The target is V-type ATP synthase subunit F from a Clostridiaceae bacterium.

Target sequence: MAKVGVVGDLDSVIGFRALGMDVRAVRGGDEARDALTQLIKEGAAIIFLTEPLASSVQDIMDEVAEKMLPAVILIPSAGAATSIGRDRLRQSVRRATGMDILKQKLERSTETENE

Starting binder: MSEEEREERERFRRAFRRATEEQVARMRRAAKAAGIPFGEAFRLVDRYLSLAIAALRRKGYLEGVEEAIEEDVEEIKEDFLRQD

The predicted pose of the binder on its target:
Amino acid sequence: MAKVGVVGDLDSVIGFRALGMDVRAVRGGDEARDALTQLIKEGAAIIFLTEPLASSVQDIMDEVAEKMLPAVILIPSAGAATSIGRDRLRQSVRRATGMDILKQKLERSTETENE
Amino acid sequence: MSEEEREERERFRRAFRRATEEQVARMRRAAKAAGIPFGEAFRLVDRYLSLAIAALRRKGYLEGVEEAIEEDVEEIKEDFLRQD
Repeated sequence: MAKVGVVGDLDSVIGFRALGMDVRAVRGGDEARDALTQLIKEGAAIIFLTEPLASSVQDIMDEVAEKMLPAVILIPSAGAATSIGRDRLRQSVRRATGMDILKQKLERSTETENE
Repeated sequence: MSEEEREERERFRRAFRRATEEQVARMRRAAKAAGIPFGEAFRLVDRYLSLAIAALRRKGYLEGVEEAIEEDVEEIKEDFLRQD
């Protein structure tokens, strides 16, 4: 049976248990890495990950992005958990929605210096 | 609203739509590969989009573009439904 997992801080992920997902409440990057690795090993098809934890597992996310499964999808956290004071358009979208990588490519294309 | 603010909000809207479409496409591909039923896949997409919209609203990113972004989200869901 296909499996949907969720990894994040307790407040952000607790509500997903009512939806029948495999919820892994974690306290930080080390636990997030362990949970993500275990979900992948167990054959999860879709894994939601709260955005603040993404930097702790970026290597794993990059590795699986080349594969059909699993799809690791960033979601926002419930808390205002970021200490970053910089609000660039790309980072603002990522913090608000959990999405980042495609914006970076678009923004670079519009800044070409080769005319 | 100044012309610069309008242009920045339109860039944000386009970036949000593009990023959202990519994530929905990833979820659709993964669901198909894993044999997740189409209705279940759509409910996951709908939940994801609802979380994204709620986060944008909470942080004030919908100001000036809320109706347009909500239309974008509905179009993304309609496109998903057309691909079953």

All structures and binding outcomes here were predicted by computation, and none was measured in an assay.

## Variant 1: F12R, R26Y

In the starting binder, Phe12 rested against the target's Leu89 and Val93, while Arg26 hydrogen-bonded to the target's Val72 backbone and touched Ile73. The predicted verdict was a large loss. No reliable complex emerged. Putting charge into a hydrophobic contact or removing the arginine could each have been responsible.

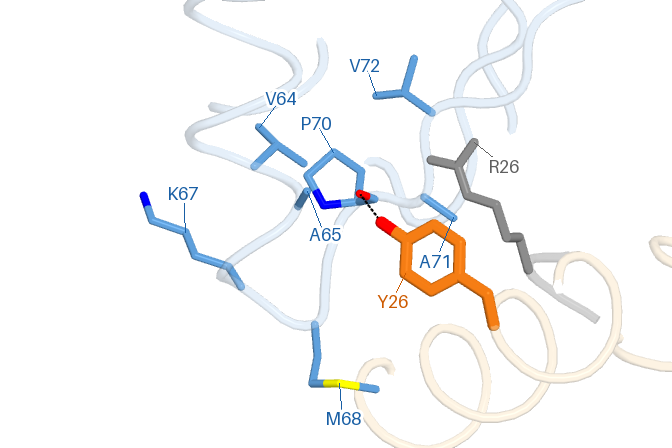
R26Y near the target's Met68, Ala71 and Val72, with the old side chain gray, the new one orange and target residues blue. Each close-up shows one of several predicted models, with close polar atoms joined by dashes; some don't hold up in repeat predictions, and the text doesn't count them.

## Variant 2: R18A, R47L

The binder's Arg18 grazed the target's Leu102, and Arg47 lay against the target's Leu19. The modelled consequence for complex formation was a large loss. The binder could not be placed with confidence, and neither change could be blamed individually.

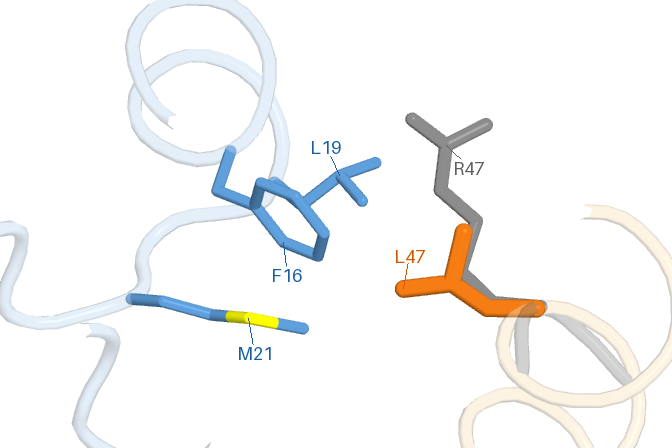
R47L overlaid on the earlier pose, with the target's Phe16, Leu19 and Met21.

## Variant 3: R11Y, R26F

The binder's Arg11 only brushed the target's Leu89, whereas Arg26 bonded to the target's Val72 backbone. The pair was predicted to be strongly detrimental to binding. The placement was again uncertain. A phenylalanine side chain cannot donate a hydrogen bond, which made R26F the likelier suspect.

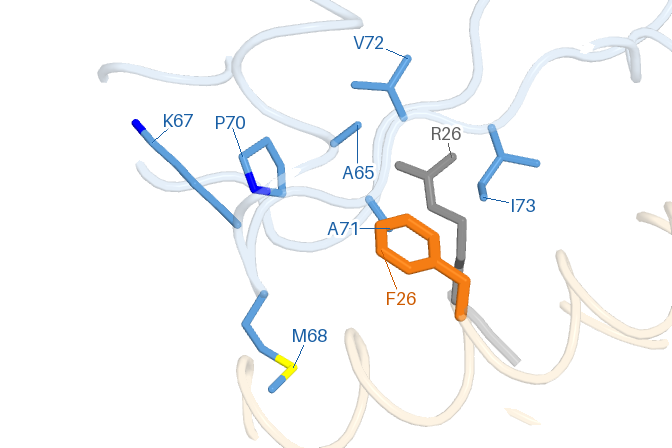
R26F overlaid on the earlier pose, with the target's Ala71, Val72 and Ile73.

## Variant 4: A30Y, A33R, L44I, R58I

The binder's Ala33 sat against the target's Met68 and Leu69, and Leu44 against Val4. Ala30 lightly touched several target residues, including Ile46 and Ala71, and Arg58 skimmed Ser77 and Ala78. After these changes, the predicted affinity was far lower. No dependable binding mode remained. Replacing two interface alanines with bulky residues may have held the surfaces apart.

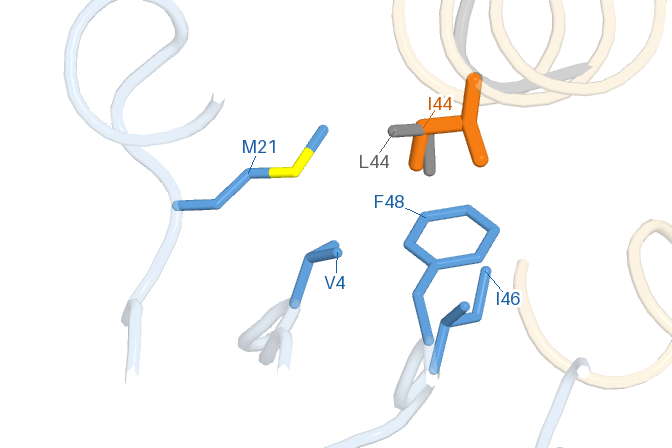
L44I overlaid on the earlier pose, with the target's Val4, Ile46 and Phe48.

## Variant 5: E22A, L44K, K59L, Y61P

The binder's Leu44 met the target's Val4, and Tyr61 touched and hydrogen-bonded to the target's Ser92. Glu22 had marginal contact with the target's Leu102, as did Lys59 with Arg95 and Ala96. The variant was computed to be sharply affinity-lowering. Its position on the target was unresolved. Lysine would suit the hydrophobic site poorly, and proline could not replace the tyrosine's bond, but neither was tested alone.

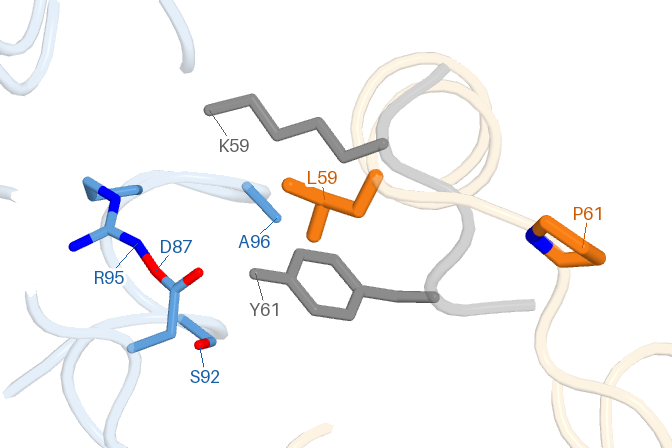
Y61P and K59L overlaid on the earlier pose, with the target's Ser92, Arg95 and Ala96.

## Variant 6: A19L, R29D, Y48N, L56F

The binder's Tyr48 covered the target's Phe48, Ile73 and Ile75. Ala19 touched the target's Met99, Arg29 touched Met68, and Leu56 grazed Ala96. In the prediction, the verdict was a heavy loss. No trustworthy complex formed in the model. Swapping a broad ring for small, polar asparagine on a hydrophobic patch was one plausible cause among the four.

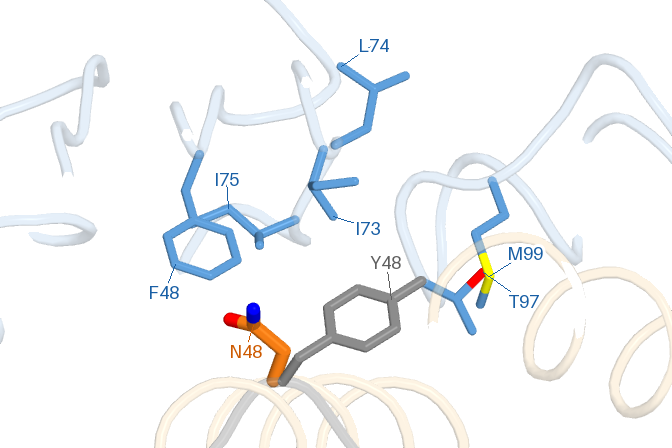
Y48N overlaid on the earlier pose, with the target's Phe48, Ile73 and Ile75.

## Variant 7: A30L

The binder's Ala30, in helix 1, lay just within reach of the target's Ala45, Ile46, Met68, Leu69 and Ala71. The predicted effect on complex formation was a large loss. The binder no longer docked convincingly. This enclosed spot probably had too little room for leucine, despite its hydrophobic lining.

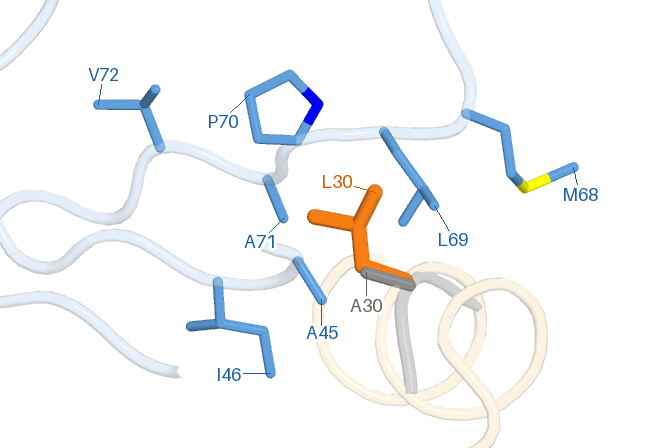
A30L overlaid on the earlier pose, with the target's Ile46, Leu69 and Ala71.

## Variant 8: T20Y

The binder's Thr20, in helix 1, had no persistent contact with the target. Relative to the running best, T20Y was expected to harm binding severely. The model gave no reliable placement. The contacts offered no explanation, although a large ring might have disturbed the binder's own packing.

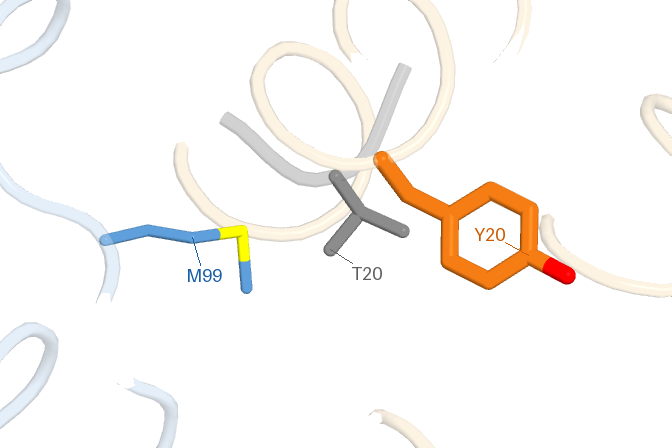
T20Y overlaid on the earlier pose, with the target's Met99.

## Variant 9: A19T

The binder's Ala19, in helix 1, rested on the target's Met99. After A19T, the predicted affinity was higher, and this became the running best. Thr19 contacted the target's Thr97 instead. A slightly larger side chain may have fitted this partly polar spot better.

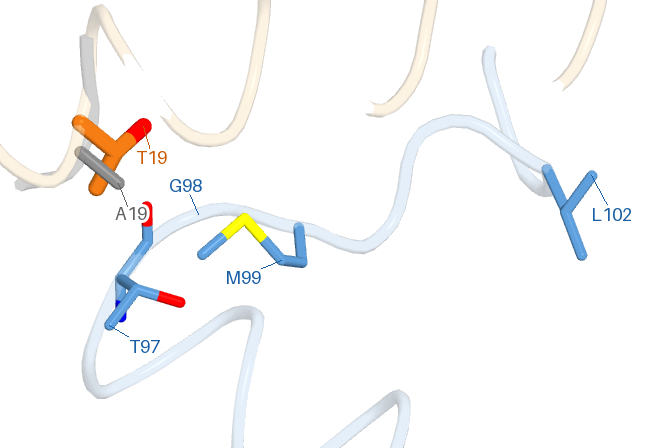
A19T with the target's Thr97, Met99 and Leu102.

## Variant 10: F16T

The binder's Phe16, in helix 1, leaned on the target's Thr97. The model marked F16T as affinity-lowering, so it was dropped. Thr16 kept no stable contact, and the binder shifted. Threonine was probably too short to cover the surface the ring had reached.

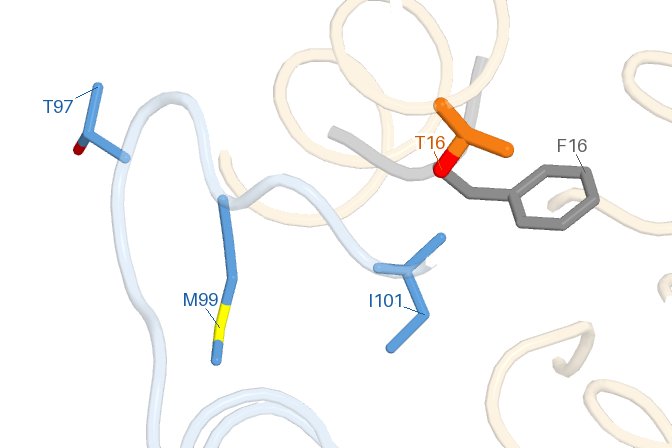
F16T with the target's Thr97, Met99 and Ile101.

## Variant 11: Q23M

In the running best, the binder's Gln23 lightly touched the target's Ile73. The computed verdict on Q23M was a large loss. No well-defined complex was found. Methionine would seem a reasonable partner for isoleucine, so the contact did not explain this, though the glutamine's polar tip may have mattered.

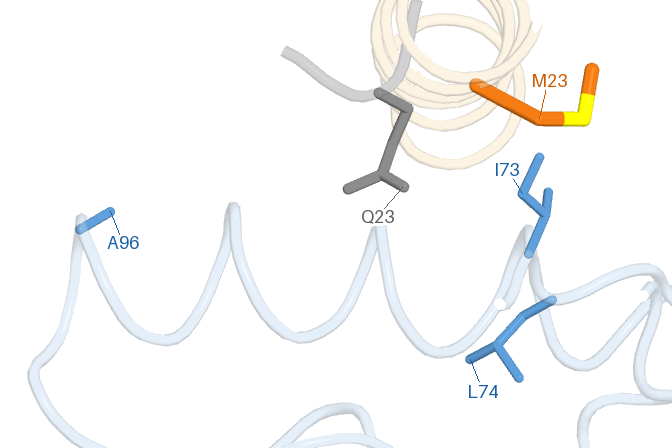
Q23M with the target's Ile73, Leu74 and Ala96.

## Variant 12: R18N, R26K

The binder's Arg18 now had no regular target contact, while Arg26 lay along the target's Ala71 and Ile73 and bonded to the Val72 backbone. For complex formation, the pair meant a predicted loss. Asn18 stayed clear of the target, and Lys26 kept all the arginine's contacts. Lysine may have been a less effective donor, but a cost from R18N could not be excluded.

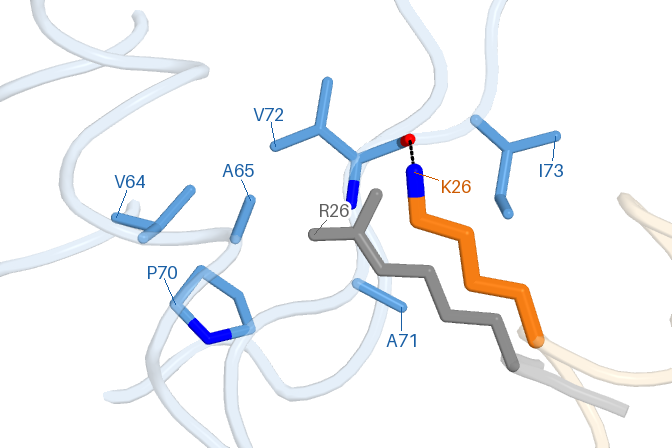
R26K with the target's Ala71, Val72 and Ile73.

## Variant 13: R47L, A52Q

In the binder's helix 2, Arg47 touched the target's Leu19, and Ala52 made no lasting contact. Together the changes were predicted to be highly beneficial, and both joined A19T in the running best.

The binder moved, with Leu47 settling against the target's Phe16 and Gln52 brushing Leu74, Ile75 and Pro76. The binder's own Phe16 lost contact with the target's Thr97. Leucine plausibly suited the aromatic surface better than charged arginine. However, R47L had also been in the much poorer variant 2, so its value may have depended on the accompanying changes, and the gain could not be assigned to it alone.

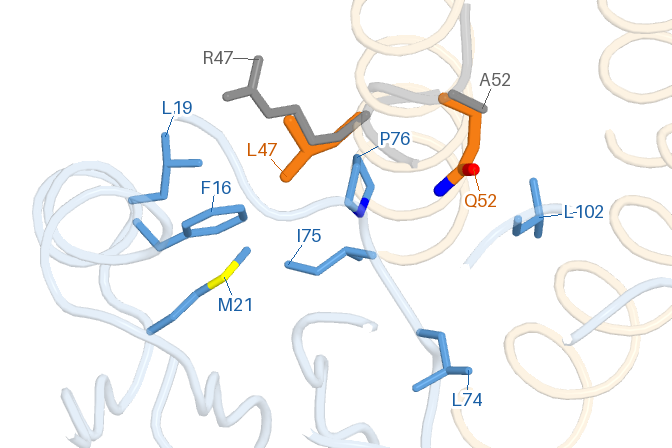
R47L and A52Q with the target's Phe16, Leu19, Leu74 and Pro76.

## Variant 14: Q23G

The binder's Gln23 now sat firmly against the target's Ile73. After Q23G, the modelled affinity was lower. Gly23 scarcely reached Ile73. As the binder shifted, its Tyr48 left the target's Ile75, and its Ile36 moved from the target's Lys3 to Ala2. Glycine probably cost both packing and helix stability. Since methionine had also fared poorly, side-chain bulk alone seemed insufficient here.

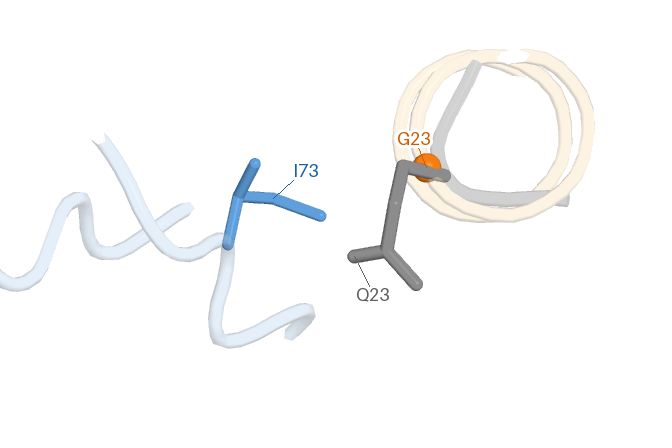
Q23G with the target's Ile73, the old binder overlaid on the new pose.

## Variant 15: E40R

The binder's Glu40, in helix 2, had no consistent target partner. E40R was predicted to be roughly affinity-preserving and was not kept. Arg40 skimmed the target's Met1, Ala2 and Val4, and a shift in pose took the binder's Ile36 from the target's Lys3 to Ala2. Such glancing contacts at the end of the chain apparently added little.

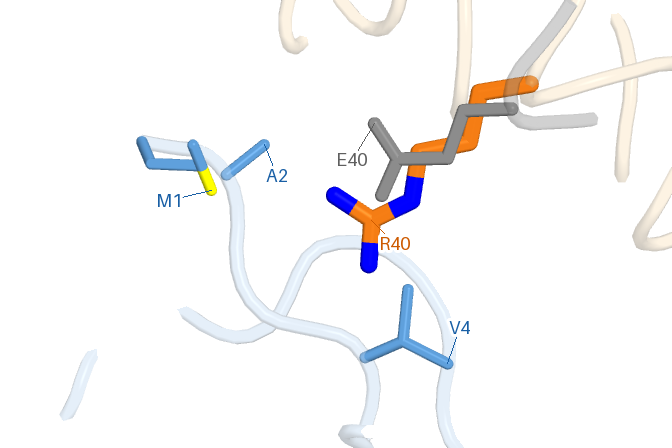
E40R with the target's Met1, Ala2 and Val4.

## Variant 16: R26F

The binder's Arg26 touched the target's Ala71 and hydrogen-bonded to the Val72 backbone. The predicted verdict on this single change was a large loss. In a shifted pose, Phe26 lay against the target's Ala71 and Ile73, but the hydrogen bond was gone. Hydrophobic contact apparently could not replace it, in keeping with the earlier variants carrying aromatic residues here.

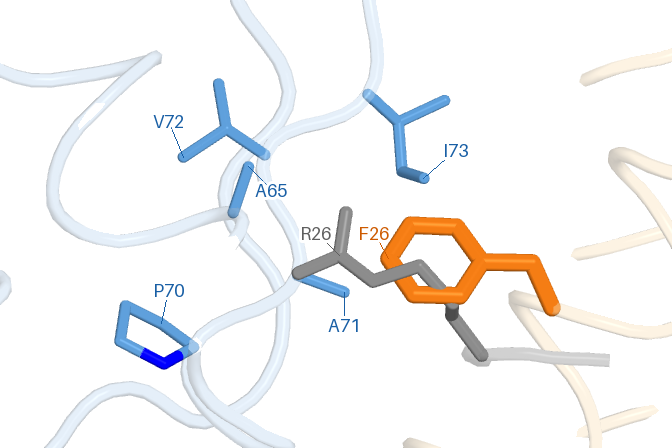
R26F with the target's Ala71, Val72 and Ile73.

## Variant 17: A54G, K59G, E63I, I69V

None of these four binder residues, spread over helix 2, the following loop and helix 3, held a steady target contact. The modelled result for complex formation was essentially no difference, and the running best stood. The pose shifted, Gly59 grazed the target's Ala81, and the binder's Phe12 gained contact with the target's Val93. These positions seemed tolerant, although opposing effects could have cancelled.

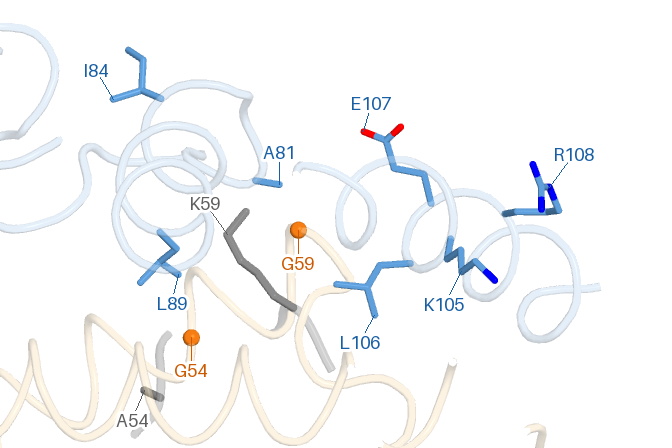
K59G and A54G with the target's Ala81, Ile84 and Leu89.

## Variant 18: E3P, F38K, L56A, E70L

These four binder residues also lacked steady target contacts, with Glu3 in helix 1, Phe38 and Leu56 in helix 2, and Glu70 in helix 3. The set was predicted to benefit binding, and all four changes entered the running best.

None of the new residues engaged the target, but the pose moved. The binder's Met27 reached the target's Ile46, and Gln52 formed a hydrogen bond to the target's Leu74 backbone, while Tyr48 lost contact with Ile75. The benefit was probably indirect, through how the helices sat, and no single change could be credited.

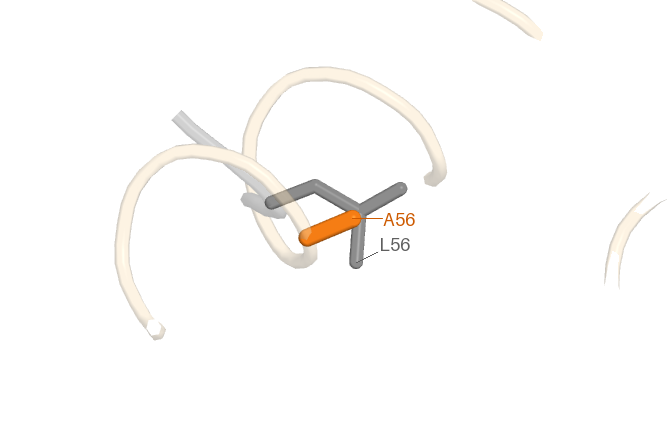
L56A with the old binder overlaid on the new pose and no target residue near enough to draw.

## Variant 19: R26F, Y48L

The binder's Arg26 bonded to the target's Val72 backbone, and Tyr48 rested on the target's Ile73. After both changes, the expected affinity was far lower, and neither was kept. Phe26 touched the target's Ala71 and Ile73, and Leu48 still met Ile73. In the shifted pose, the binder's Phe12 and Lys59 gained the target's Val93 and Ala81, respectively, but Met27 left Ile46 and both backbone hydrogen bonds disappeared. R26F had been very costly alone, so the effect of Y48L remained unclear.

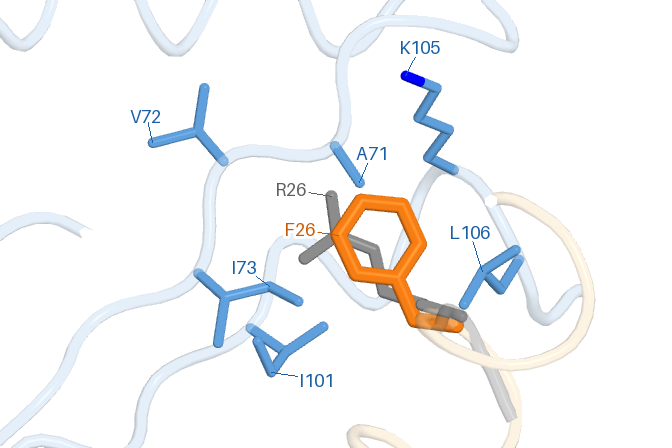
R26F with the target's Ala71, Val72 and Ile73, the old binder overlaid on the new pose.

## The final design

Variant 18 was the best overall, carrying E3P, A19T, F38K, R47L, A52Q, L56A and E70L. It was predicted to bind far better than the starting design, with a confidently modelled interface.

Final binder: MSPEEREERERFRRAFRRTTEEQVARMRRAAKAAGIPKGEAFRLVDLYLSLQIAAARRKGYLEGVEEAILEDVEEIKEDFLRQD

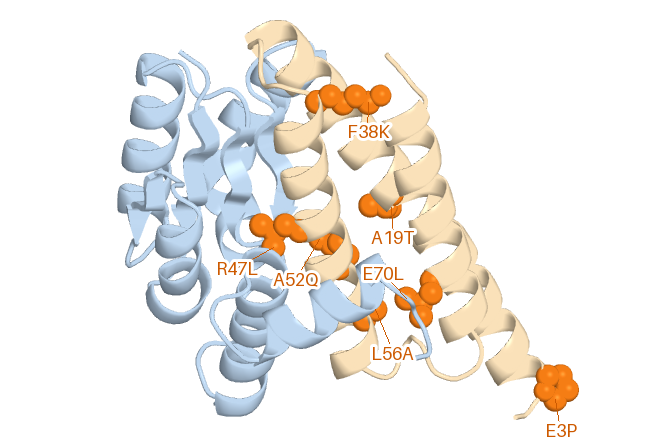
The final complex, with the target pale blue, the binder pale orange and side chains that differ from the start as orange spheres.

## What this target wants

The predictions favored a mostly hydrophobic face, built from binder helices 1 and 2, covering the target's strands and its Phe16. On helix 1, Met27 lay on the target's Ile46, Phe48 and Ile73, and Ala33 and Ala34 sat against the Met68–Leu69 loop. On helix 2, Leu44 met the target's Val4 and Phe48, Leu47 met Phe16, and Tyr48 met Ile73. Leu51 spanned the target's Phe16, Ile75 and Pro76, with Ala55 also on Pro76. Several of these roles rested on contacts alone, without an isolating change.

Two binder residues supplied hydrogen bonds to the target's backbone, Arg26 to Val72 and Gln52 to Leu74. Arginine at 26 had the firmer support, since every variant replacing it was predicted to bind worse, including the one with lysine. The models also preferred glutamine at binder position 23, beside the target's Ile73, threonine over alanine at 19, and phenylalanine over threonine at 16, although the last two were tested before the pose changed.

The predictions argued against aromatic residues at binder position 26, bulk at 20 or 30, and methionine or glycine at 23. Less certainly, they disfavored charged or small polar replacements at 44 and 48.